Side chains at the interface of a minibinder for P40896

The target is the protein with UniProt accession P40896, or a domain of it: MLMPKSVALLRIRYTLEAALARGFTTVRDCGGAEGFLKAEIRQGSLNGPRLITCGHAISQTGGHGDLRSGALPASAFDSCSCHFGQVGVVADGVPECYKAAREEFRRGADFIKIMGGGGVASPTDKISNKQFCDDEIKALVDVANSYHTYVTAHAYTAEAIQNCIKLGVKGIEHGNLLDERTAELMAELGCYLTPTLVTYKVMGSDQFSAFLGPENSRKNTEVLYKGIDAMKIAQKKKVKICFGSDLLGPLYGYQTQEFRIRGKVQTTQEILLSATVTPAEMNGLGDKLGQIKPGFIADLLMMKSNPLDDITILDEPESNILFVMKEGRIY

The starting design is a 99-residue minibinder: GDEVRIEMYIFPGVSPMLAELLKEALKLLKKEFGAELEVEIRVEDGVIRLEVRIDSPEAERLREAILMLLYELIYALMEGDPEAIERALRELKELLDEL

Modelled complex:
């Protein structure tokens, strides 16, 4: 997904407006959304959800957030970006990790995103890879703690997850291969899990499998079928679960299918909480967002039908949402 | 009868205090409009189910306006603004008086 930064930024407007129309009044971006977008939304120059941003995801050389071809020079990464601008930055060693995290906060980040394990779509890693040394993860956590916020980590495997959360990482993105012991540890440490099952379903479909090479297609298949089981384990062990979709580019329109997929594992109330109360708490906004309560910010959906009776109506927002309110304004 | 039912479901999760405030505000509306208006509010698992029954078949053409004003009443209650609450209730009453 290598397009000029100016073209990527112009397309962001459609993505943000569509997400708001689909009922997402707050979106947490784990790479690519820059701080100026938050200012433009607050000023009313762009219609869109409230953004909670990490700026760039921080990766080691050759890790998941390092999207450079092995044939490109090291500097090529800095000249190119995808959807919301440059998705990631590379930092190796403790001093670079300190600097990278501080730079993201200087640019307006609300939290730090790291690549704690290998990925599906990256060219140079394996899902089984553990990424970053322990001292590098500790450095990133120390910076986030000094800003009174958190680190969340991309990780699929039980080993990568356990390594991250033992070092103070508060959140795990995806987690498709976690086991019962890992879920127990996450619950004990008060960690958050954000599964993103829809992206693997969509990327594995006939329409979109061409976005993956053969090796990445195999990686995607492995995580697709195990992700539902992992969520069942996490739910059983009472891990705090947030709602997420991890959709890239033109796939963003499928984000509401996550509601339908989760209906196979969670009760309707659990799904609604994962998209409202739990993520508000994770991001330090539990006193302001996620509930209809006096003194809270008026982010509301008015629906034709009760989502507690049928969660799939949230996957049909154009037919079922009457009004979307964000900060008291109807969109 | 010629009863029109207007149902809506509002989320995310609802505090018991807000639910009680909404019930009290709608009791005032029912008092002003009389027996021809019935309002039922249930809060289940963080979703507000609001049902308004109006004994007038003409209320159907005002459905969207009624829904919008009820939505604005909830916003006013979240803000805790007595003048906004009174305004929303007055506008609802005026709209219903056209029936």
């Amino acid at each position: 997904m290598l397009m000029p930064k100016s073209v990527a930024l112009l397309r962001i407007r459609y993505t943000l407006e569509a997400a708001l129309a689909r009922g997402f009044t707050t979106v947490r971006d784990c790479g690519g959304a820059e701080g100026f977008l938050k200012a433009e939304i607050r000023q009313g120059s762009l219609n869109g959800p409230r953004l909670i941003t990490c700026g760039h995801a921080i990766s080691q050389t050759g890790g998941h957030g390092d999207l450079r071809s092995g044939a490109l020079p090291a500097s090529a990464f800095d000249s190119c970006s995808c959807h919301f601008g440059q998705v990631g930055v590379v930092a190796d060693g403790v001093p670079e990790c300190y600097k990278a995290a501080r730079e993201e906060f200087r640019r307006g980040a609300d939290f730090i995103k790291i690549m704690g394990g290998g990925g599906v779509a990256s060219p140079t890693d394996k899902i089984s890879n553990k990424q970053f040394c322990d001292d590098e993860i500790k450095a990133l956590v120390d910076v986030a703690n000094s800003y009174h916020t958190y680190v969340t980590a991309h990780a699929y495997t039980a080993e990568a997850i356990q390594n991250c959360i033992k070092l103070g990482v508060k959140g795990i993105e995806h987690g498709n291969l976690l086991d019962e012991r890992t879920a127990e540890l996450m619950a004990e440490l008060g960690c958050y899990l954000t599964p993103t099952l829809v992206t693997y379903k969509v990327m594995g479909s006939d329409q979109f499998s061409a976005f993956l090479g053969p090796e990445n297609s195999r990686k995607n298949t492995e995580v697709l079928y195990k992700g539902i089981d992992a969520m069942k384990i996490a739910q059983k062990k009472k891990v705090k679960i947030c709602f997420g979709s991890d959709l890239l580019g033109p796939l963003y329109g499928y984000q509401t299918q996550e509601f339908r997929i989760r209906g196979k594992v969670q009760t309707t109330q659990e799904i609604l909480l994962s998209a409202t109360v739990t993520p508000a708490e994770m991001n330090g906004l539990g006193d302001k967002l996620g509930q209809i309560k006096p003194g809270f910010i008026a982010d509301l959906l008015m629906m034709k039908s009760n989502p507690l009776d049928d969660i799939t109506i949230l996957d049909e927002p154009e037919s079922n949402i009457l009004f979307v309110m964000k900060e008291g304004r109807i969109y | 009868g010629d009863e029109v039912r207007i149902e809506m479901y509002i989320f995310p999760g609802v505090s018991p205090m807000l639910a009680e405030l909404l019930k009290e505000a709608l009791k005032l509306l029912k008092k002003e409009f009389g027996a021809e208006l019935e309002v039922e509010i249930r809060v289940e698992d963080g979703v507000i189910r609001l049902e308004v029954r109006i004994d007038s078949p003409e209320a159907e053409r005002l459905r969207e306006a009624i829904l919008m004003l009820l939505y604005e009443l909830i916003y006013a209650l979240m803000e805790g603004d007595p003048e906004a609450i009174e305004r929303a209730l007055r506008e609802l009453k005026e709209l219903l008086d056209e029936l």

The site lies near the target's C-terminus, so residues numbered above 99 always belong to the target. The binder's first strand pairs with the target strand carrying L301 and M303, the following loop meets target I292, and the second helix covers a hydrophobic patch around L300, M302, F323 and M325. Every structure, gain, loss and tie described here is a computational estimate, not a measurement.

The first mutant is F11I. Binder F11, on the first strand, touches target L272 and L301 and shares a backbone hydrogen bond with L301. The mutation loosens the predicted grip. I11 cannot be placed reliably, so contacts offer no explanation, though a short, branched side chain may fill less space than the ring.

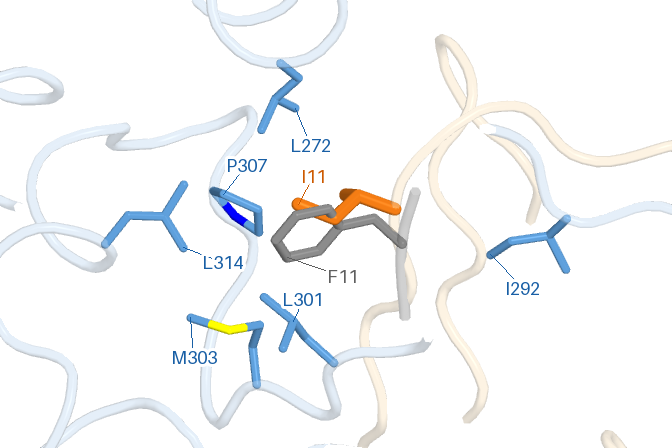
F11I is shown near target L272 and L301, with the old side chain gray, the new one orange and target residues blue. These views use one predicted model apiece and draw its polar contacts as dashes; the description keeps to bonds found in a majority of the models.

Y9F removes the hydroxyl from a first-strand residue that lies along target K304, S305 and N306 and bonds to M303 through its backbone. In predicted binding, this mutant is on par with the starting design, which stays. The hydroxyl may be dispensable, but the pose is too uncertain to say more.

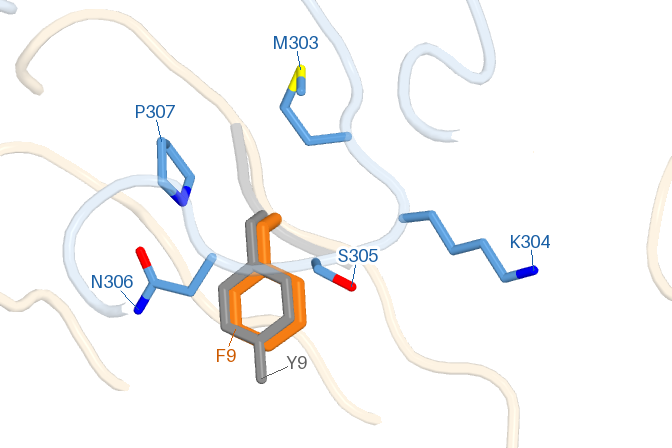
Y9F is shown beside target M303 through P307.

Y71T changes the second helix, where the tyrosine touches target L300, M302, F323, M325 and I330 and hydrogen-bonds to the backbone of L300 and M325. The mutant is modelled as about as good a binder as the start and is not kept. Threonine reaches only M302 and I330. Losing so much contact without penalty suggests that tyrosine carries a cost offsetting its benefits.

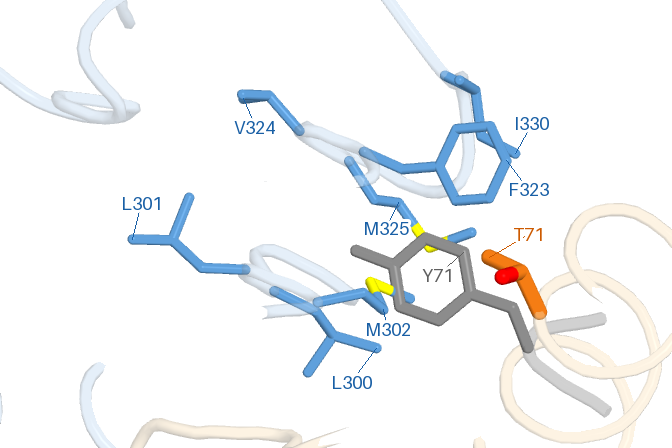
Y71T is shown among target L300, M302, M325 and I330.

Y71F takes only the hydroxyl, the group able to bond to the target backbone, from that same tyrosine. Predicted binding gets far better, making this the best design so far. F71 keeps the ring's contacts and adds target L301. Burying a hydroxyl means stripping away its water, and here the hydrogen bonds probably fail to repay that cost. On this reading, threonine sheds both the penalty and the ring's packing, while phenylalanine sheds only the penalty.

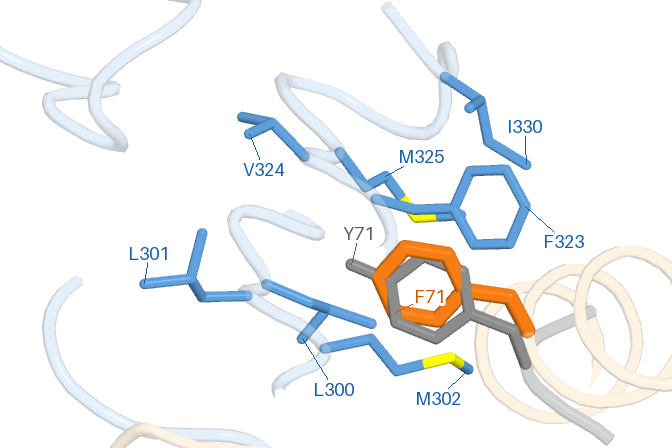
Y71F is shown among target L300, L301, M302, F323 and M325.

S15W+M17D alters a loop serine that hydrogen-bonds to the backbone of target I292 and touches K293, and a first-helix methionine now resting on P294. Given this pair, expected binding is greatly diminished. W15 touches K293 but loses the bonds to I292, D17 makes no lasting contact, and binder Y9 loses its bond to target M303. A bulky ring may push the loop out of place, though either mutation could be responsible.

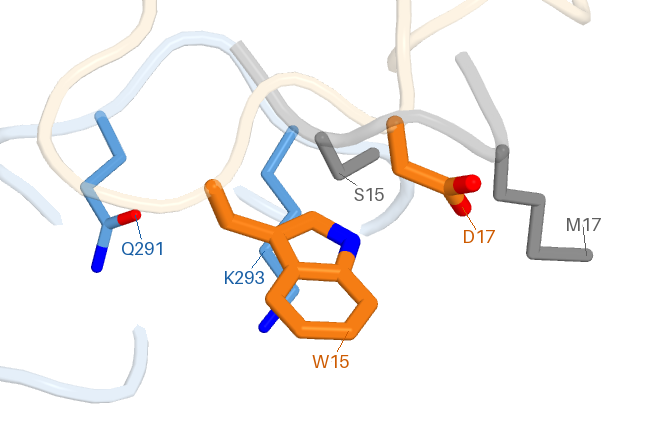
S15W+M17D is shown near target Q291 and K293, with the old binder laid onto the new pose.

M17W+M68F replaces the methionine on target P294 and a second-helix methionine on F323. The binder's computed grip is thereby loosened. W17 adds K293 and F68 adds I330, but binder P12 and G13 lose their hold on target I292. Together, the larger rings may gain local contact at the loop's expense.

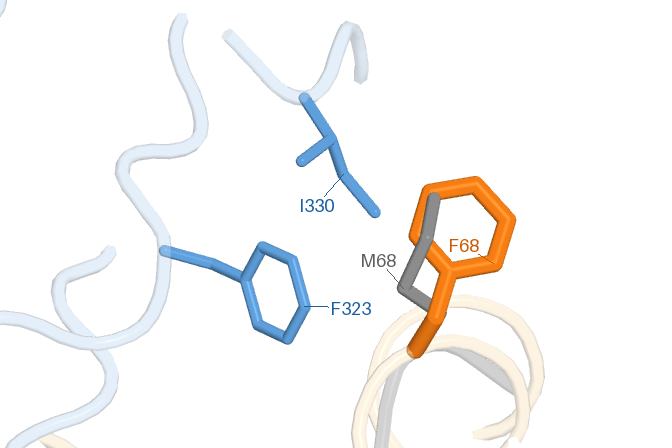
M68F is shown against target F323 and I330.

Y9L replaces the ring lying along target K304 to N306. In predicted binding, the mutant is far inferior to the best design so far. L9 meets L272, P307 and L308 instead, and the backbone bond between binder F11 and target L301 disappears. Since phenylalanine appears tolerated, a flat ring here probably helps keep the strands aligned.

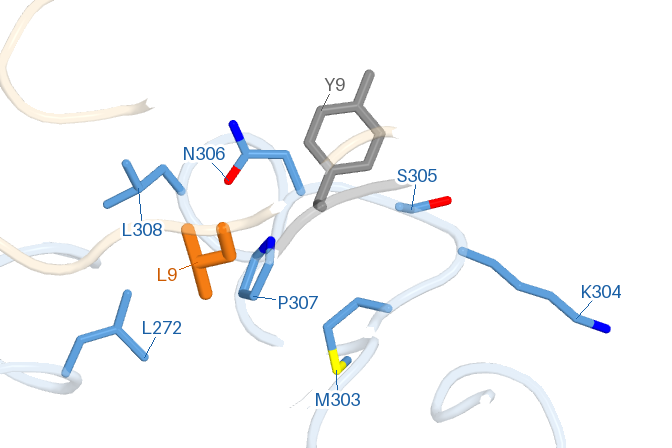
Y9L is shown with target L272 and M303 through L308.

M17E+D45N changes the methionine on target P294 and a loop aspartate touching Q269 and L308. The mutant is predicted to be a better binder, and both mutations are carried forward. Each new residue keeps its predecessor's partners, so these contacts do not explain the gain. Charge may contribute, since target K293 neighbors P294 and target D309 neighbors L308.

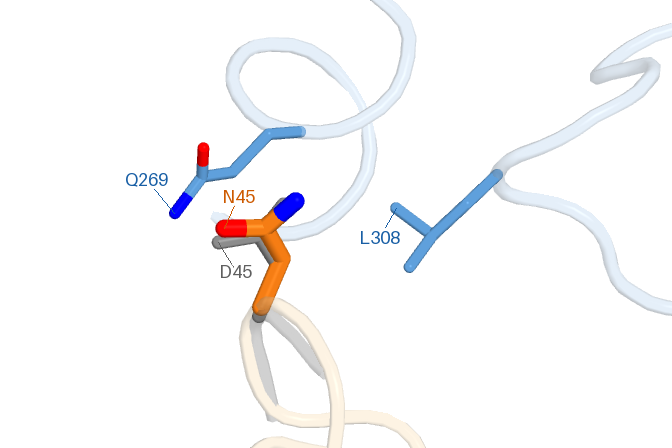
D45N is shown beside target Q269 and L308.

F11W+E17Q enlarges the ring now touching target L272, L301, M303, P307 and L314, and neutralizes the glutamate on P294. Modelled binding gets worse. W11 keeps its backbone bond and trades M303 and P307 for T276, while Q17 stays on P294. This pair alone cannot show which mutation causes the loss.

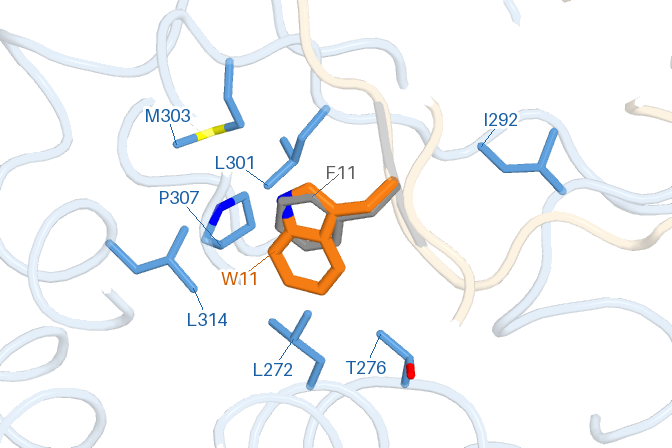
F11W is shown among target L272, T276, L301 and L314.

F11W alone changes the same ring in the pocket by target L272 and L301, leaving binder E17 in place. Expected binding is essentially unaltered, and F11 stays. W11 touches L272, T276 and L301 with its backbone bond intact. The pocket seems to accept a larger aromatic, which points to E17Q as the liability in the preceding pair.

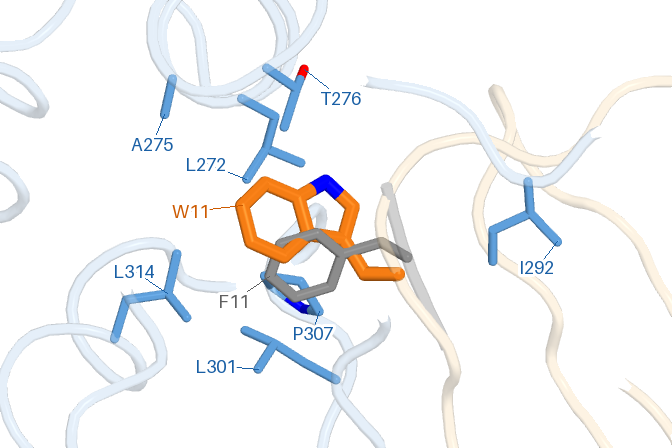
F11W is shown with target L272, A275, T276 and L301.

M8I+V47I alters a first-strand residue on target M302 and a third-strand residue on L308. The predicted grip tightens, and this becomes the best design so far. I8 stays on M302 and I47 reaches N306 as well as L308, although binder N45 loses its target contacts. Isoleucine suits strands better than methionine and is larger than valine, so either mutation might help.

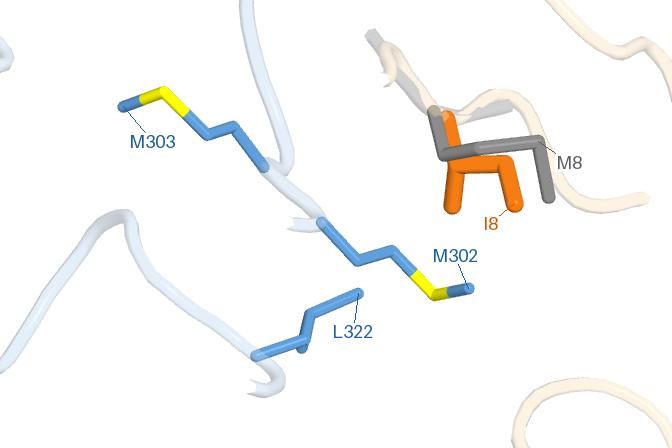
M8I is shown near target M302, M303 and L322.

F11L replaces the ring that, in this design, touches target L272, T276, L301 and P307. In computed binding, the mutant is inferior to the best design so far. L11 keeps the backbone bond and gains M303 but loses T276. With isoleucine also worse and tryptophan tolerated, the pocket appears to prefer a broad aromatic surface.

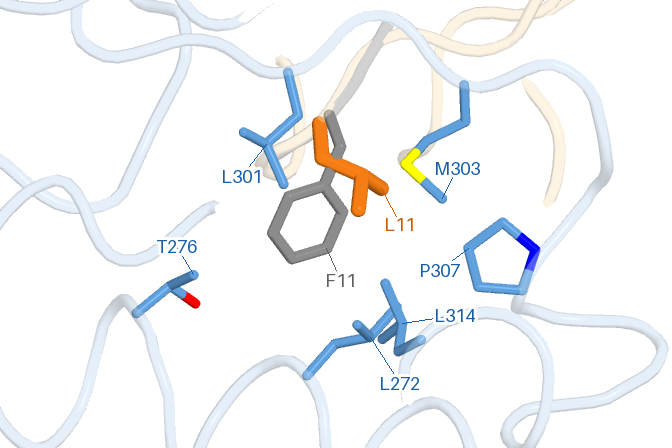
F11L is shown among target L272, T276, L301, M303 and P307.

L67V+Y75V shrinks two second-helix residues, a leucine on target M302 and a tyrosine spanning A298, M325 and G328. Given these mutations, expected binding is sharply diminished. V67 keeps M302 and adds F323, but V75 no longer reaches G328, and binder F71 loses target L301. Valine's short reach and poor fit to helices are plausible causes, with neither position isolated.

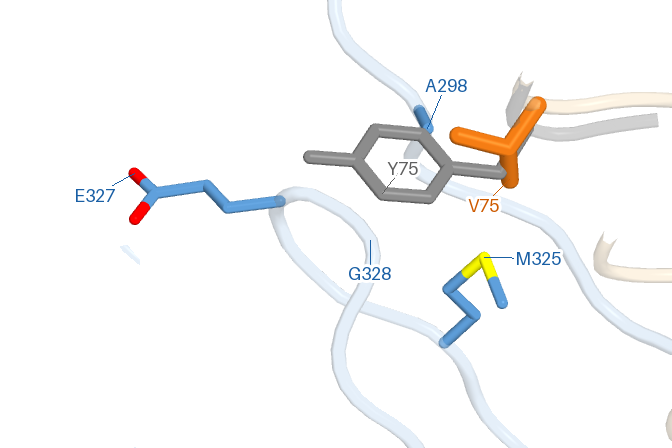
Y75V is shown beside target A298, M325, E327 and G328.

E17M returns the glutamate on target P294 to methionine. This mutant is predicted to be a worse binder than the best design so far, so E17 stays. M17 still touches P294, leaving little in its contacts to explain the loss. Together with E17Q, the result suggests a benefit from negative charge near target K293, although no salt bridge appears. The earlier aspartate is shorter and comes paired with S15W, so it does not test that idea cleanly.

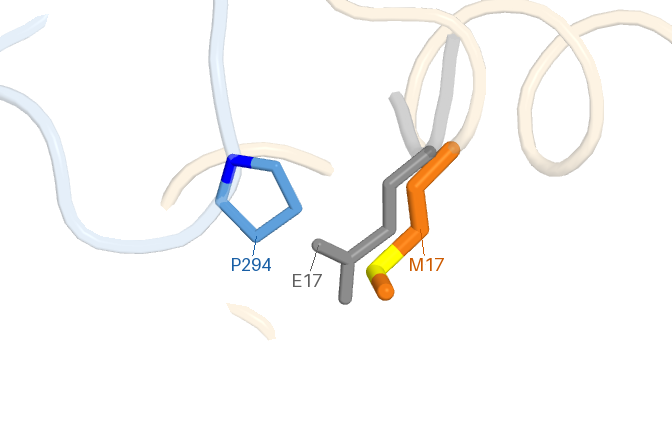
E17M is shown against target P294.

The best design overall carries M8I+M17E+D45N+V47I+Y71F and is predicted to bind far better than the start, with a confidently modelled interface. Its sequence is: GDEVRIEIYIFPGVSPELAELLKEALKLLKKEFGAELEVEIRVENGIIRLEVRIDSPEAERLREAILMLLFELIYALMEGDPEAIERALRELKELLDEL

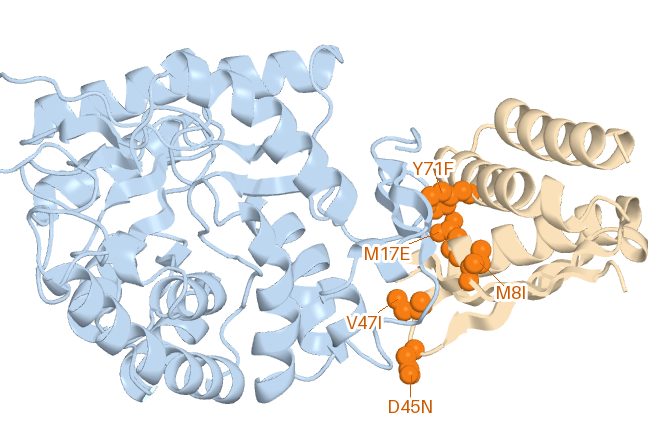
The final complex is shown with the target pale blue, the binder pale orange and the side chains that differ from the start as orange spheres.

The predictions favor a binder that pairs its first strand with target L301 and M303 and carries aromatic rings at positions 9 and 11. They favor a loop at positions 12 to 15 that stays close to target I292, followed by glutamate at 17. On the second helix, the clearest preference is phenylalanine at 71, flanked by L67, M68, Y75 and M78 over the target's hydrophobic patch. Isoleucines at 8 and 47 are favored as a pair, while the separate value of N45 is unknown.

The predictions argue against branched aliphatic residues at 9 or 11 and against tyrosine or threonine at 71. They also disfavor the combinations of tryptophan at 15 with aspartate at 17, large rings at both 17 and 68, and valines at both 67 and 75.